# Editing a minibinder against a tRNA hydroxylase

The target is tRNA-(ms2io6A)-hydroxylase, a tRNA-modifying enzyme from Myxococcia. Its site is largely helical, mixing hydrophobic side chains with charged ones.

Target sequence: MLPLRSKTDPRWIELATSRFDEVIVDHAHCEKKAAASAMALVTAYPDHDLLVKRLARLAHEELRHFRQVYDRISARGLKLSKDEGDPYVQSLIRLVRTTPAERRMDRLLVSALVEARSCERLELLSEALEDPELRSFYATLARAEAGHHTLFVDLAATYAPQERSGAPPRSAGRGGGGDRGRATARAADPLTSTPIGTHRAAAHPVVARSRGD

The 67-residue binder meets this site with an N-terminal loop and two helices.

Starting binder: MFFFDLLEELSDEQLELLMEQMKELFRQILEELKDPEETEFVREFKQAWMKRLRRILRRRRRRRRRR

The predicted pose of the binder on its target:
């Protein structure tokens, strides 16, 4: 587990607990998107054996977490609402570089950042919520997800660009929306998810606190 | 647990390439971010990983000198 700050912001705690119905729905979307994002990487890099094995396993775990979160949404009488996306994650995706090897590395590093942020939010929820069952549930999820960001960093390093004589020329057809918008043409934008509505849009219970506060 | 810390098994070259790409990508991210909270998280994330990777490389240099 990468050691990040663990200090709890009282403003974030108040927002997360007072608007938890919105937080848990956003969390379900984040788990769903994390699974889809892992499979999108498998689809993009089917000849990368370690990546395929690890990310298929990760996708399975993320879907199991989604089911557990959705069961609690359903038990609370809530609906899985329409996913409004995450402008923060979308801005990160736009920064992914266009050469094939750099693009792969950047996608993996962005995934690591998103997963680390997600894990922080689960930890904060496990400390902030009053309901003992929810505290235990989020603590279990936080422990299960603690290693996800390290997996993405490990894969980025494992597949770091190697010298290759005669590398194929970069195709203009590969560069467009696919490089930046891995998400815009898809039914879902898996890399735009976080477990909690961490984006800065005022329309959501955006946590004013980040780990960096 | 499905995941392992694979960094210890990577070559010095792989670790150095990772560090260079992390520096460049996160420099670009930090230039584009407007939200102070997200900026600080990215800064801390980068710093923590760079520190970990450097520690691995330093430990390997110490092991080689002992031989």
């Amino acid at each position: 587990m990468l050691p990040l700050r663990s200090k709890t912001d009282p403003r974030w705690i108040e927002l997360a607990t007072s608007r938890f119905d919105e937080v848990i729905v956003d969390h379900a979307h984040c788990e769903k998107k994390a699974a889809a994002s892992a499979m999108a990487l498998v689809t993009a890099y089917p000849d990368h054996d370690l990546l395929v094995k690890r990310l298929a396993r990760l996708a399975h775990e993320e879907l199991r977490h989604f089911r557990q979160v959705y069961d609690r949404i359903s038990a609370r009488g809530l609906k899985l609402s329409k996913d409004e996306g995450d402008p923060y994650v979308q801005s990160l995706i736009r920064l992914v570089r266009t050469t094939p090897a750099e693009r792969r590395m950047d996608r993996l590093l962005v995934s690591a950042l998103v997963e680390a942020r997600s894990c922080e939010r689960l930890e904060l929820l496990s400390e902030a919520l009053e309901d003992p069952e929810l505290r235990s549930f989020y603590a279990t999820l936080a422990r299960a997800e603690a290693g996800h960001h390290t997996l993405f960093v490990d894969l980025a390093a494992t597949y770091a660009p190697q010298e290759r004589s005669g590398a194929p020329p970069r195709s203009a057809g590969r560069g467009g929306g696919g490089d930046r918008g891995r998400a815009t043409a898809r039914a879902a934008d898996p890399l735009t998810s976080t477990p909690i509505g961490t984006h800065r849009a005022a329309a959501h219970p955006v946590v004013a606190r980040s780990r960096g506060d | 647990m499905f995941f392992f810390d694979l960094l210890e098994e990577l070559s010095d070259e792989q670790l150095e390439l990772l560090m260079e790409q992390m520096k460049e990508l996160f420099r670009q991210i930090l230039e584009e971010l407007k939200d102070p909270e997200e900026t600080e998280f990215v800064r801390e994330f980068k710093q923590a990983w760079m520190k970990r990777l450097r520690r691995i490389l330093r430990r390997r240099r110490r092991r080689r000198r002992r031989r």

All structures and binding outcomes here are computer predictions, with no assay behind them. Each design edits the parent sequence, meaning the best so far, and its edits are carried forward only if it outranks that parent.

## The second helix and the loop before it

Problem: Binder Phe45 rests against target Leu2, Ala112, Leu113 and Ala116. What happens with histidine in its place?

Solution: The modelled interaction gets much weaker, and no reliable pose emerges. A smaller, polar ring probably suits this hydrophobic patch poorly.

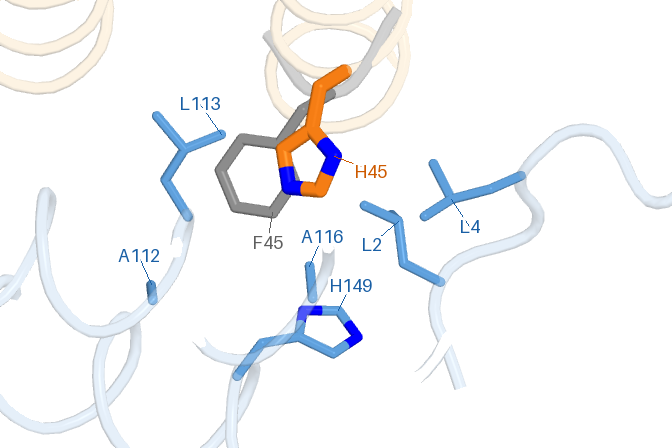
Histidine in place of Phe45, overlaid on the parent's pose near target Leu2, Ala112, Leu113 and Ala116, with the old side chain gray, the new one orange and target residues blue. Here and below, any dashes link polar atoms that lie close in one sampled model; the text counts only contacts that most of the models share.

Problem: Binder Asp35, in the connecting loop, only grazes target Arg200. How does glutamine in its place fare?

Solution: The design is far inferior by the score and has no dependable placement. So faint a contact does not explain this, though aspartate may help shape the loop.

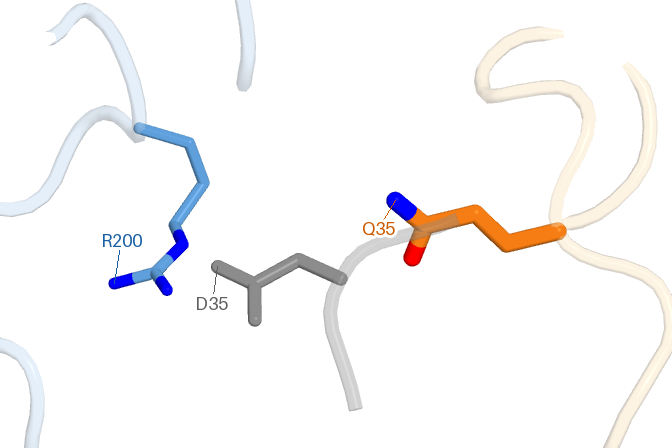
Glutamine in place of Asp35, overlaid on the parent's pose near target Arg200.

## Across the two helices

Problem: Binder Gln21 hydrogen-bonds to target Arg97 and touches Met105, while binder Ile29 meets target Leu92 and Leu95. What follows from histidine in place of Gln21 and phenylalanine in place of Ile29?

Solution: The modelled interaction weakens sharply, leaving the pose uncertain. Either ring might crowd the first helix's contact face, but their effects cannot be separated.

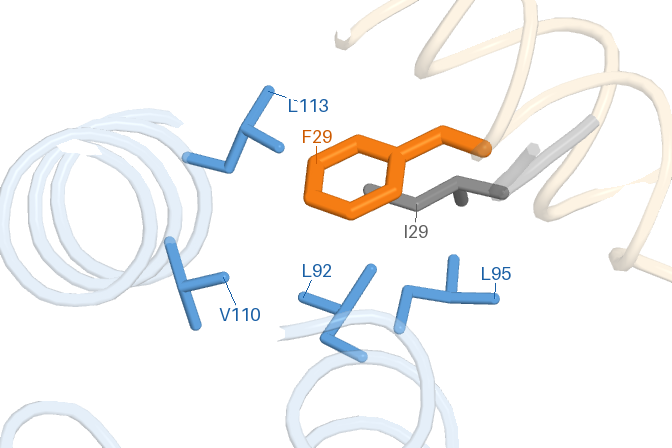
Phenylalanine in place of Ile29, with target Leu92, Leu95, Val110 and Leu113.

Problem: Binder Met22 lies against target Leu109. Binder Trp49 touches target Leu2, His149, Thr150 and Val153, and hydrogen-bonds to His149. What do alanine in place of Met22 and phenylalanine in place of Trp49 do?

Solution: The design is inferior by the score. Ala22 merely brushes target Met105 and Leu109, and Phe49 touches target Leu109 and Val153 without the hydrogen bond. Both edits remove bulk, so either may loosen the fit.

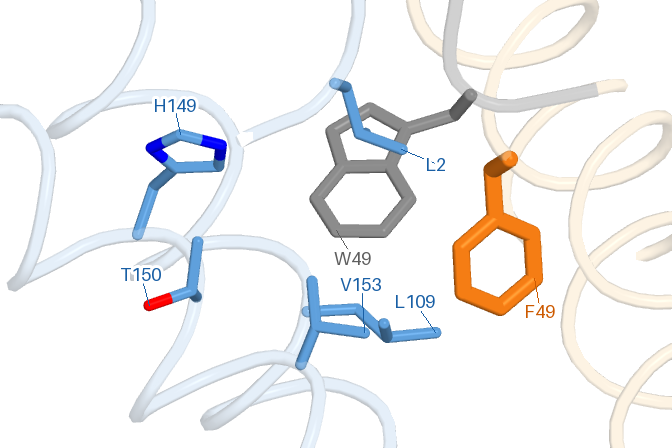
Phenylalanine in place of Trp49, with target Leu2, Leu109, His149, Thr150 and Val153.

Problem: Binder Leu17 touches target Ala160, and binder Phe41 spans target Leu4, Leu113, Ala116, Arg117 and Glu120. What comes of proline in place of Leu17 and isoleucine in place of Phe41?

Solution: The modelled interaction gets far weaker, with no trustworthy pose. Proline tends to disrupt helices and isoleucine lacks the ring's broad face, so either could be responsible.

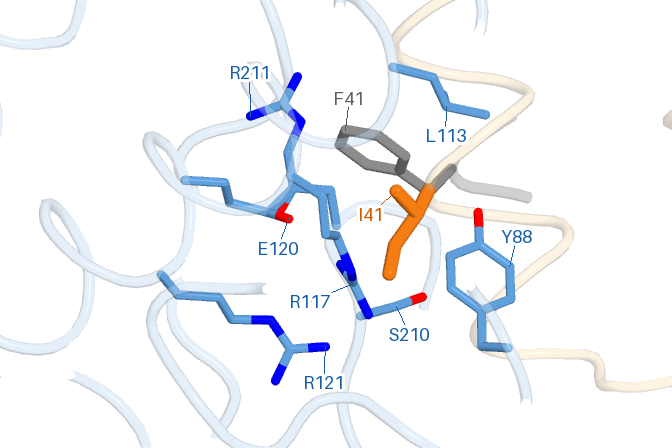
Isoleucine in place of Phe41, overlaid on the parent's pose near target Leu113, Arg117 and Glu120.

Problem: Binder Glu37 sits near the like-charged target Asp9, and binder Phe41 covers the patch around target Leu113 and Arg117. What about arginine in place of Glu37 with methionine in place of Phe41?

Solution: By the score, this design is greatly inferior, and its position on the target is unresolved. Any benefit of reversing the charge may be outweighed by losing the ring, though the pair cannot show that.

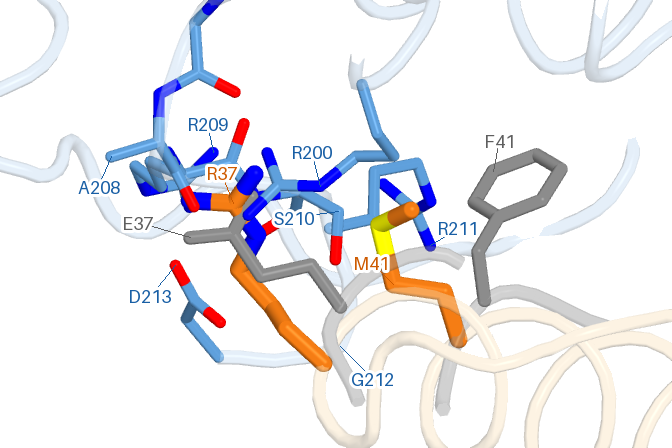
Arginine in place of Glu37 and methionine in place of Phe41, overlaid on the parent's pose near target Arg200 and Val207 through Asp213.

## The N-terminal loop and the helix faces

Problem: Binder Phe3 leans on target His148 and Leu151, while binder Gln28 hardly reaches target Leu95. What results from valine in place of Phe3 and phenylalanine in place of Gln28?

Solution: The modelled interaction becomes much weaker, and no convincing pose remains. Valine may be too short to hold the loop down, or the new ring may fit badly.

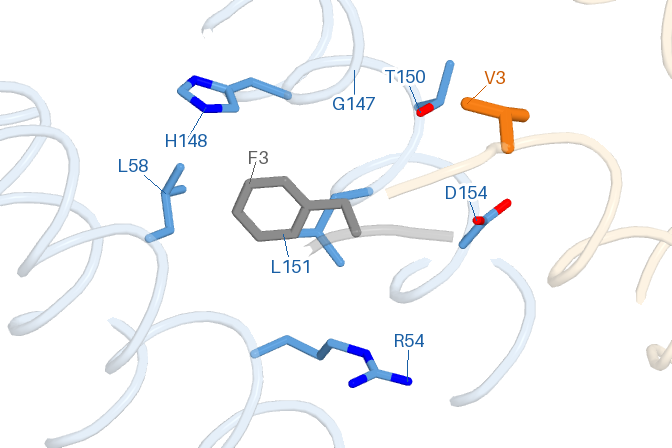
Valine in place of Phe3, overlaid on the parent's pose near target Gly147, His148, Thr150 and Leu151.

Problem: Binder Phe2 lies along target Arg57 and Glu61. How does tryptophan in its place compare?

Solution: It is inferior by the score. Trp2 keeps target Arg57 but loses Glu61, suggesting that the larger ring sits less snugly.

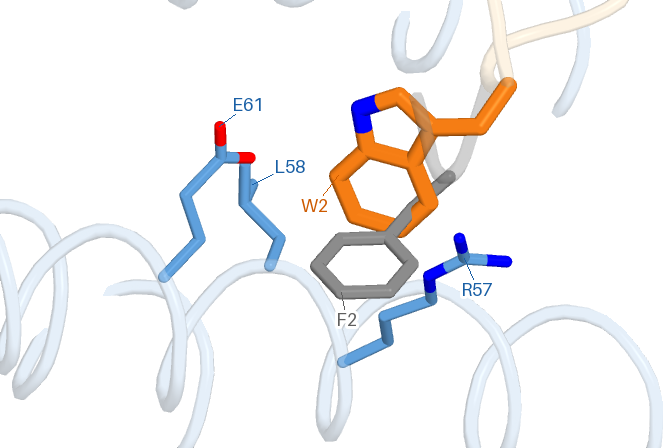
Tryptophan in place of Phe2, with target Arg57, Leu58 and Glu61.

Problem: Binder Leu6 touches target Asp154, and binder Glu40 has no lasting target contact. What happens with aspartate in place of Leu6 and histidine in place of Glu40?

Solution: The modelled interaction weakens greatly, and the binder cannot be placed reliably. Repulsion between Asp6 and target Asp154 is plausible, although His40 may contribute.

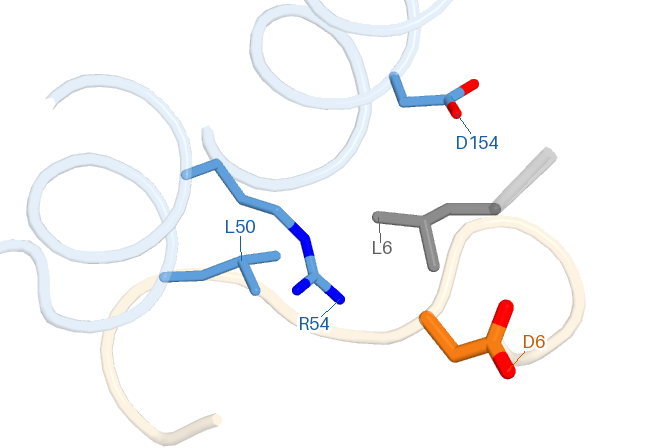
Aspartate in place of Leu6, overlaid on the parent's pose near target Leu50, Arg54 and Asp154.

## Along the helical contact surface

Problem: Binder Phe41 contacts target Leu4, Leu113, Ala116, Arg117 and Glu120. What does methionine in its place do alone?

Solution: The design is far inferior by the score, with no settled pose. This edit suffices for a large loss even without Arg37. A flexible chain probably cannot substitute for a flat, rigid ring here.

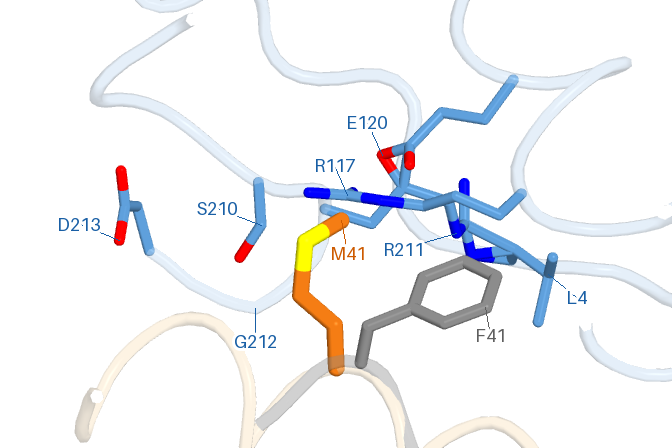
Methionine in place of Phe41, overlaid on the parent's pose near target Leu4, Arg117 and Glu120.

Problem: Binder Gln21 hydrogen-bonds to target Arg97 and touches Met105, and binder Gln28 skims target Leu95. What follows from serine in place of Gln21 and lysine in place of Gln28?

Solution: The modelled interaction gets much stronger, and this design becomes the parent sequence. Ser21 keeps both contacts, Lys28 hydrogen-bonds to the backbone of target Leu95, and binder Glu38 gains a hydrogen bond to target Tyr88. Compact serine may let the helix settle while lysine adds a polar anchor, but neither is tested alone.

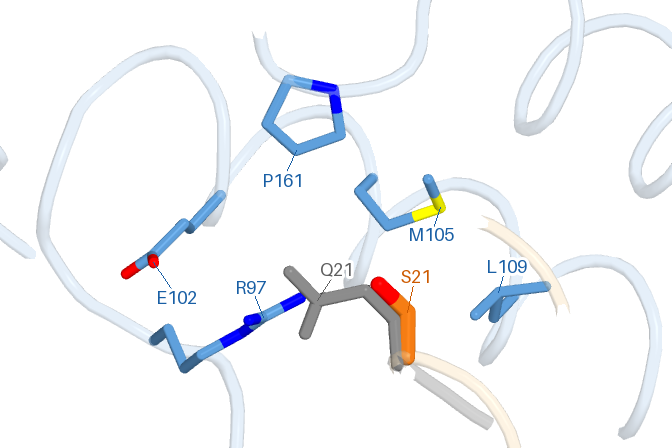
Serine in place of Gln21, with target Arg97, Glu102, Met105, Leu109 and Pro161.

Problem: Binder Val42 rests on target Leu113, and binder Glu44 now only brushes target Leu4 and Arg5. What about phenylalanine in place of Val42 and arginine in place of Glu44?

Solution: The result is far inferior by the score. The binder shifts, Phe42 finds no consistent contact, and Arg44 remains marginal. The ring may be too bulky, or arginine may be unwelcome beside target Arg5.

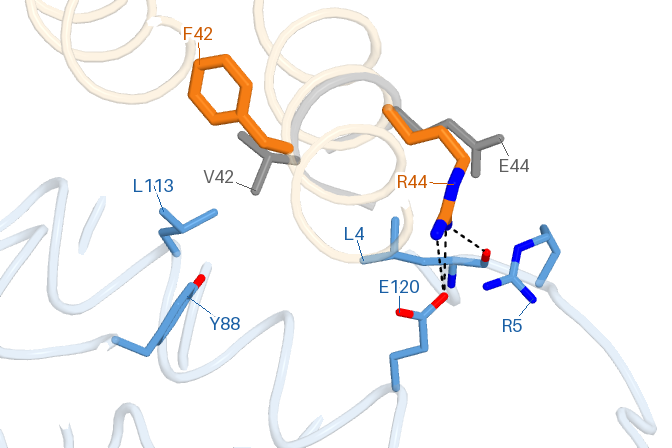
Phenylalanine in place of Val42 and arginine in place of Glu44, with target Leu4, Arg5, Tyr88 and Leu113.

Problem: Binder Ile29 meets target Leu92 and Leu95. Binder Glu38 touches target Tyr88 and Arg117, with a hydrogen bond to the former and a salt bridge to the latter. What do leucine in place of Ile29 and glycine in place of Glu38 bring?

Solution: The modelled interaction gets weaker. Leu29 keeps both neighbours, but Gly38 scarcely reaches target Tyr88, the pose moves, and binder Lys28 loses its hydrogen bond. Removing glutamate's polar links is the likelier cause, though it is not isolated.

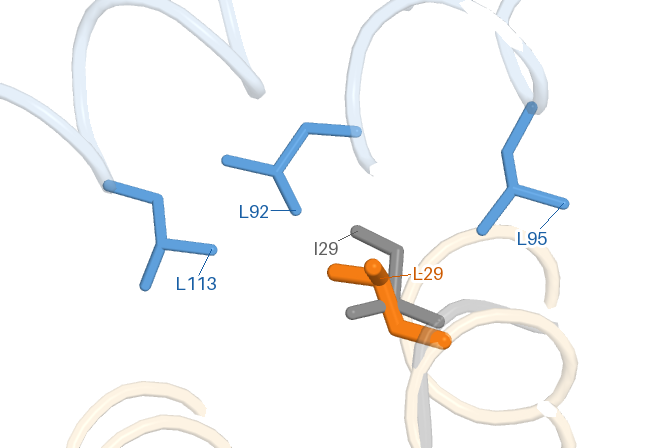
Leucine in place of Ile29, with the parent overlaid on the new pose near target Leu92, Leu95 and Leu113.

Problem: Binder Glu37 lies near target Asp9, and binder Trp49 covers target Leu2, His149, Thr150 and Val153. What happens with tyrosine in place of Glu37 and alanine in place of Trp49?

Solution: The score marks this design as far inferior. In a shifted pose, Tyr37 lies along target Lys7 through Pro10, while Ala49 only grazes target Leu2. The new contacts probably cannot make up for the missing indole ring.

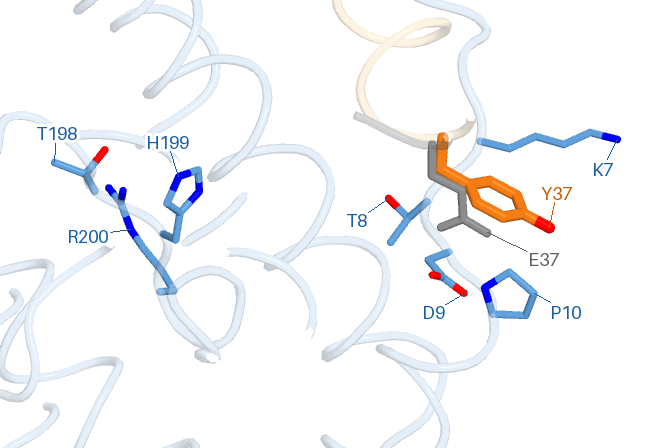
Tyrosine in place of Glu37, with target Lys7, Thr8, Asp9 and Pro10.

Problem: Binder Phe41 sits against target Leu113, Ala116, Arg117 and Glu120, and binder Arg52 just reaches target Thr150. How do leucine in place of Phe41 and lysine in place of Arg52 fare?

Solution: The modelled interaction weakens. Leu41 touches target Leu4, Arg117 and Glu120 but misses Leu113 and Ala116, and Lys52 makes no stable contact. Leucine seems to cover less of the hydrophobic patch, consistent with the other edits at 41, although Lys52 may share the cost.

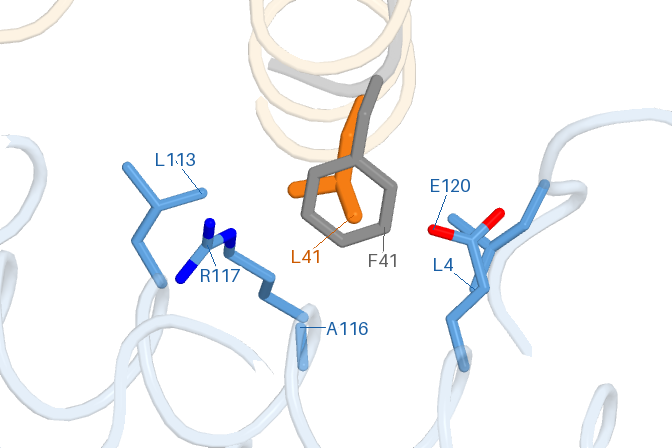
Leucine in place of Phe41, with target Leu4, Leu113, Ala116, Arg117 and Glu120.

Problem: Binder Trp49 spans target Leu2, His149, Thr150 and Val153. What does leucine in its place do alone?

Solution: The design is inferior by the score. The pose shifts, and Leu49 retains only target Val153. Together with the phenylalanine and alanine designs, this suggests that the position needs tryptophan's breadth.

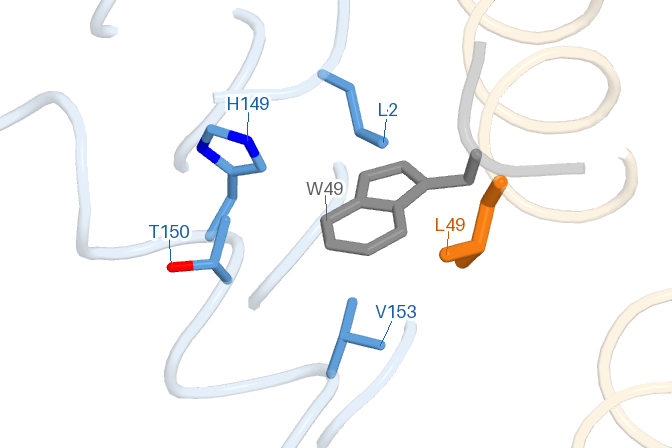
Leucine in place of Trp49, with target Leu2, His149, Thr150 and Val153.

## The loop beside target Asp154

Problem: Binder Leu6 touches target Asp154. What happens with lysine in its place?

Solution: The modelled interaction gets stronger, and the edit is kept. Lys6 lies against target Leu50, binder Asp5 no longer sits close to target Asp154, and binder Glu37 gains a salt bridge to target Arg11. Positive charge may suit this spot better than negative, which would fit the aspartate design, but Lys6 itself shows no salt bridge.

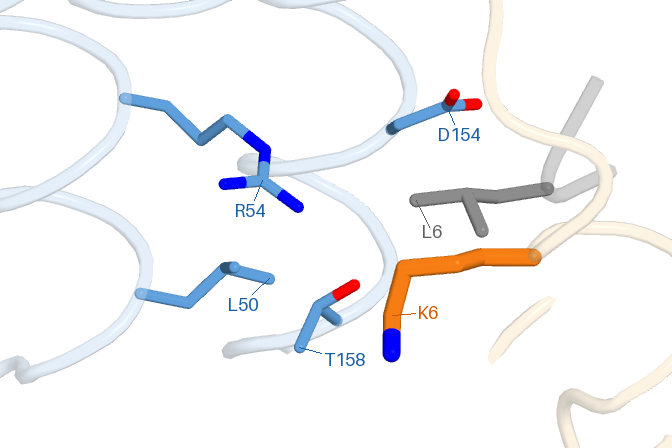
Lysine in place of Leu6, with target Leu50, Arg54, Asp154 and Thr158.

## What the target wants

The best design carries lysine in place of Leu6, serine in place of Gln21 and lysine in place of Gln28. It is far superior to the start by the score, and its interface is predicted with confidence.

Final binder: MFFFDKLEELSDEQLELLMESMKELFRKILEELKDPEETEFVREFKQAWMKRLRRILRRRRRRRRRR

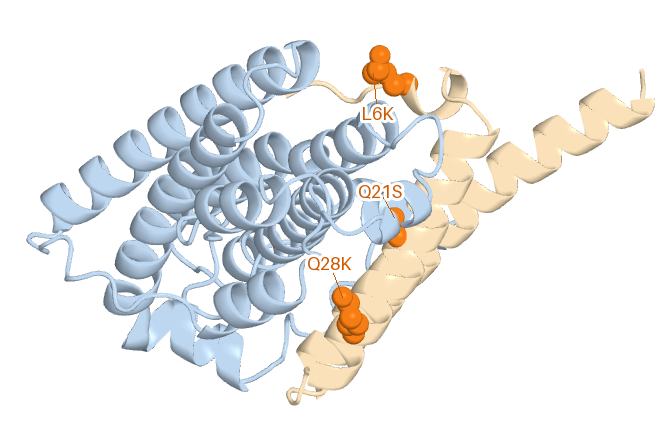
The final complex, with the target pale blue, the binder pale orange and side chains that differ from the start as orange spheres.

The predictions favor three aromatic anchors on the binder's second helix: Phe41 across target Leu113, Ala116, Arg117 and Glu120; Phe45 against target Ala112, Leu113 and Ala116; and Trp49 at target His149, Thr150 and Val153. A single edit at each lowers predicted binding. In the binder's loops, they prefer Phe2, Lys6 and Asp35.

On the first helix, the favored design sets Leu18, Met22, Leu25 and Ile29 against hydrophobic target residues. Its polar links include Ser21 to target Arg97, Lys28 to the backbone of target Leu95, and, from the second helix, Glu38 to target Arg117 and Arg121. Evidence for these positions comes from contacts and paired edits only.

The predictions argue most clearly against shrinking the aromatic anchors or enlarging Phe2. More tentatively, they disfavor rings at binder positions 21, 28, 29 and 42, proline or glycine within the helices, and an acidic side chain at position 6, near target Asp154.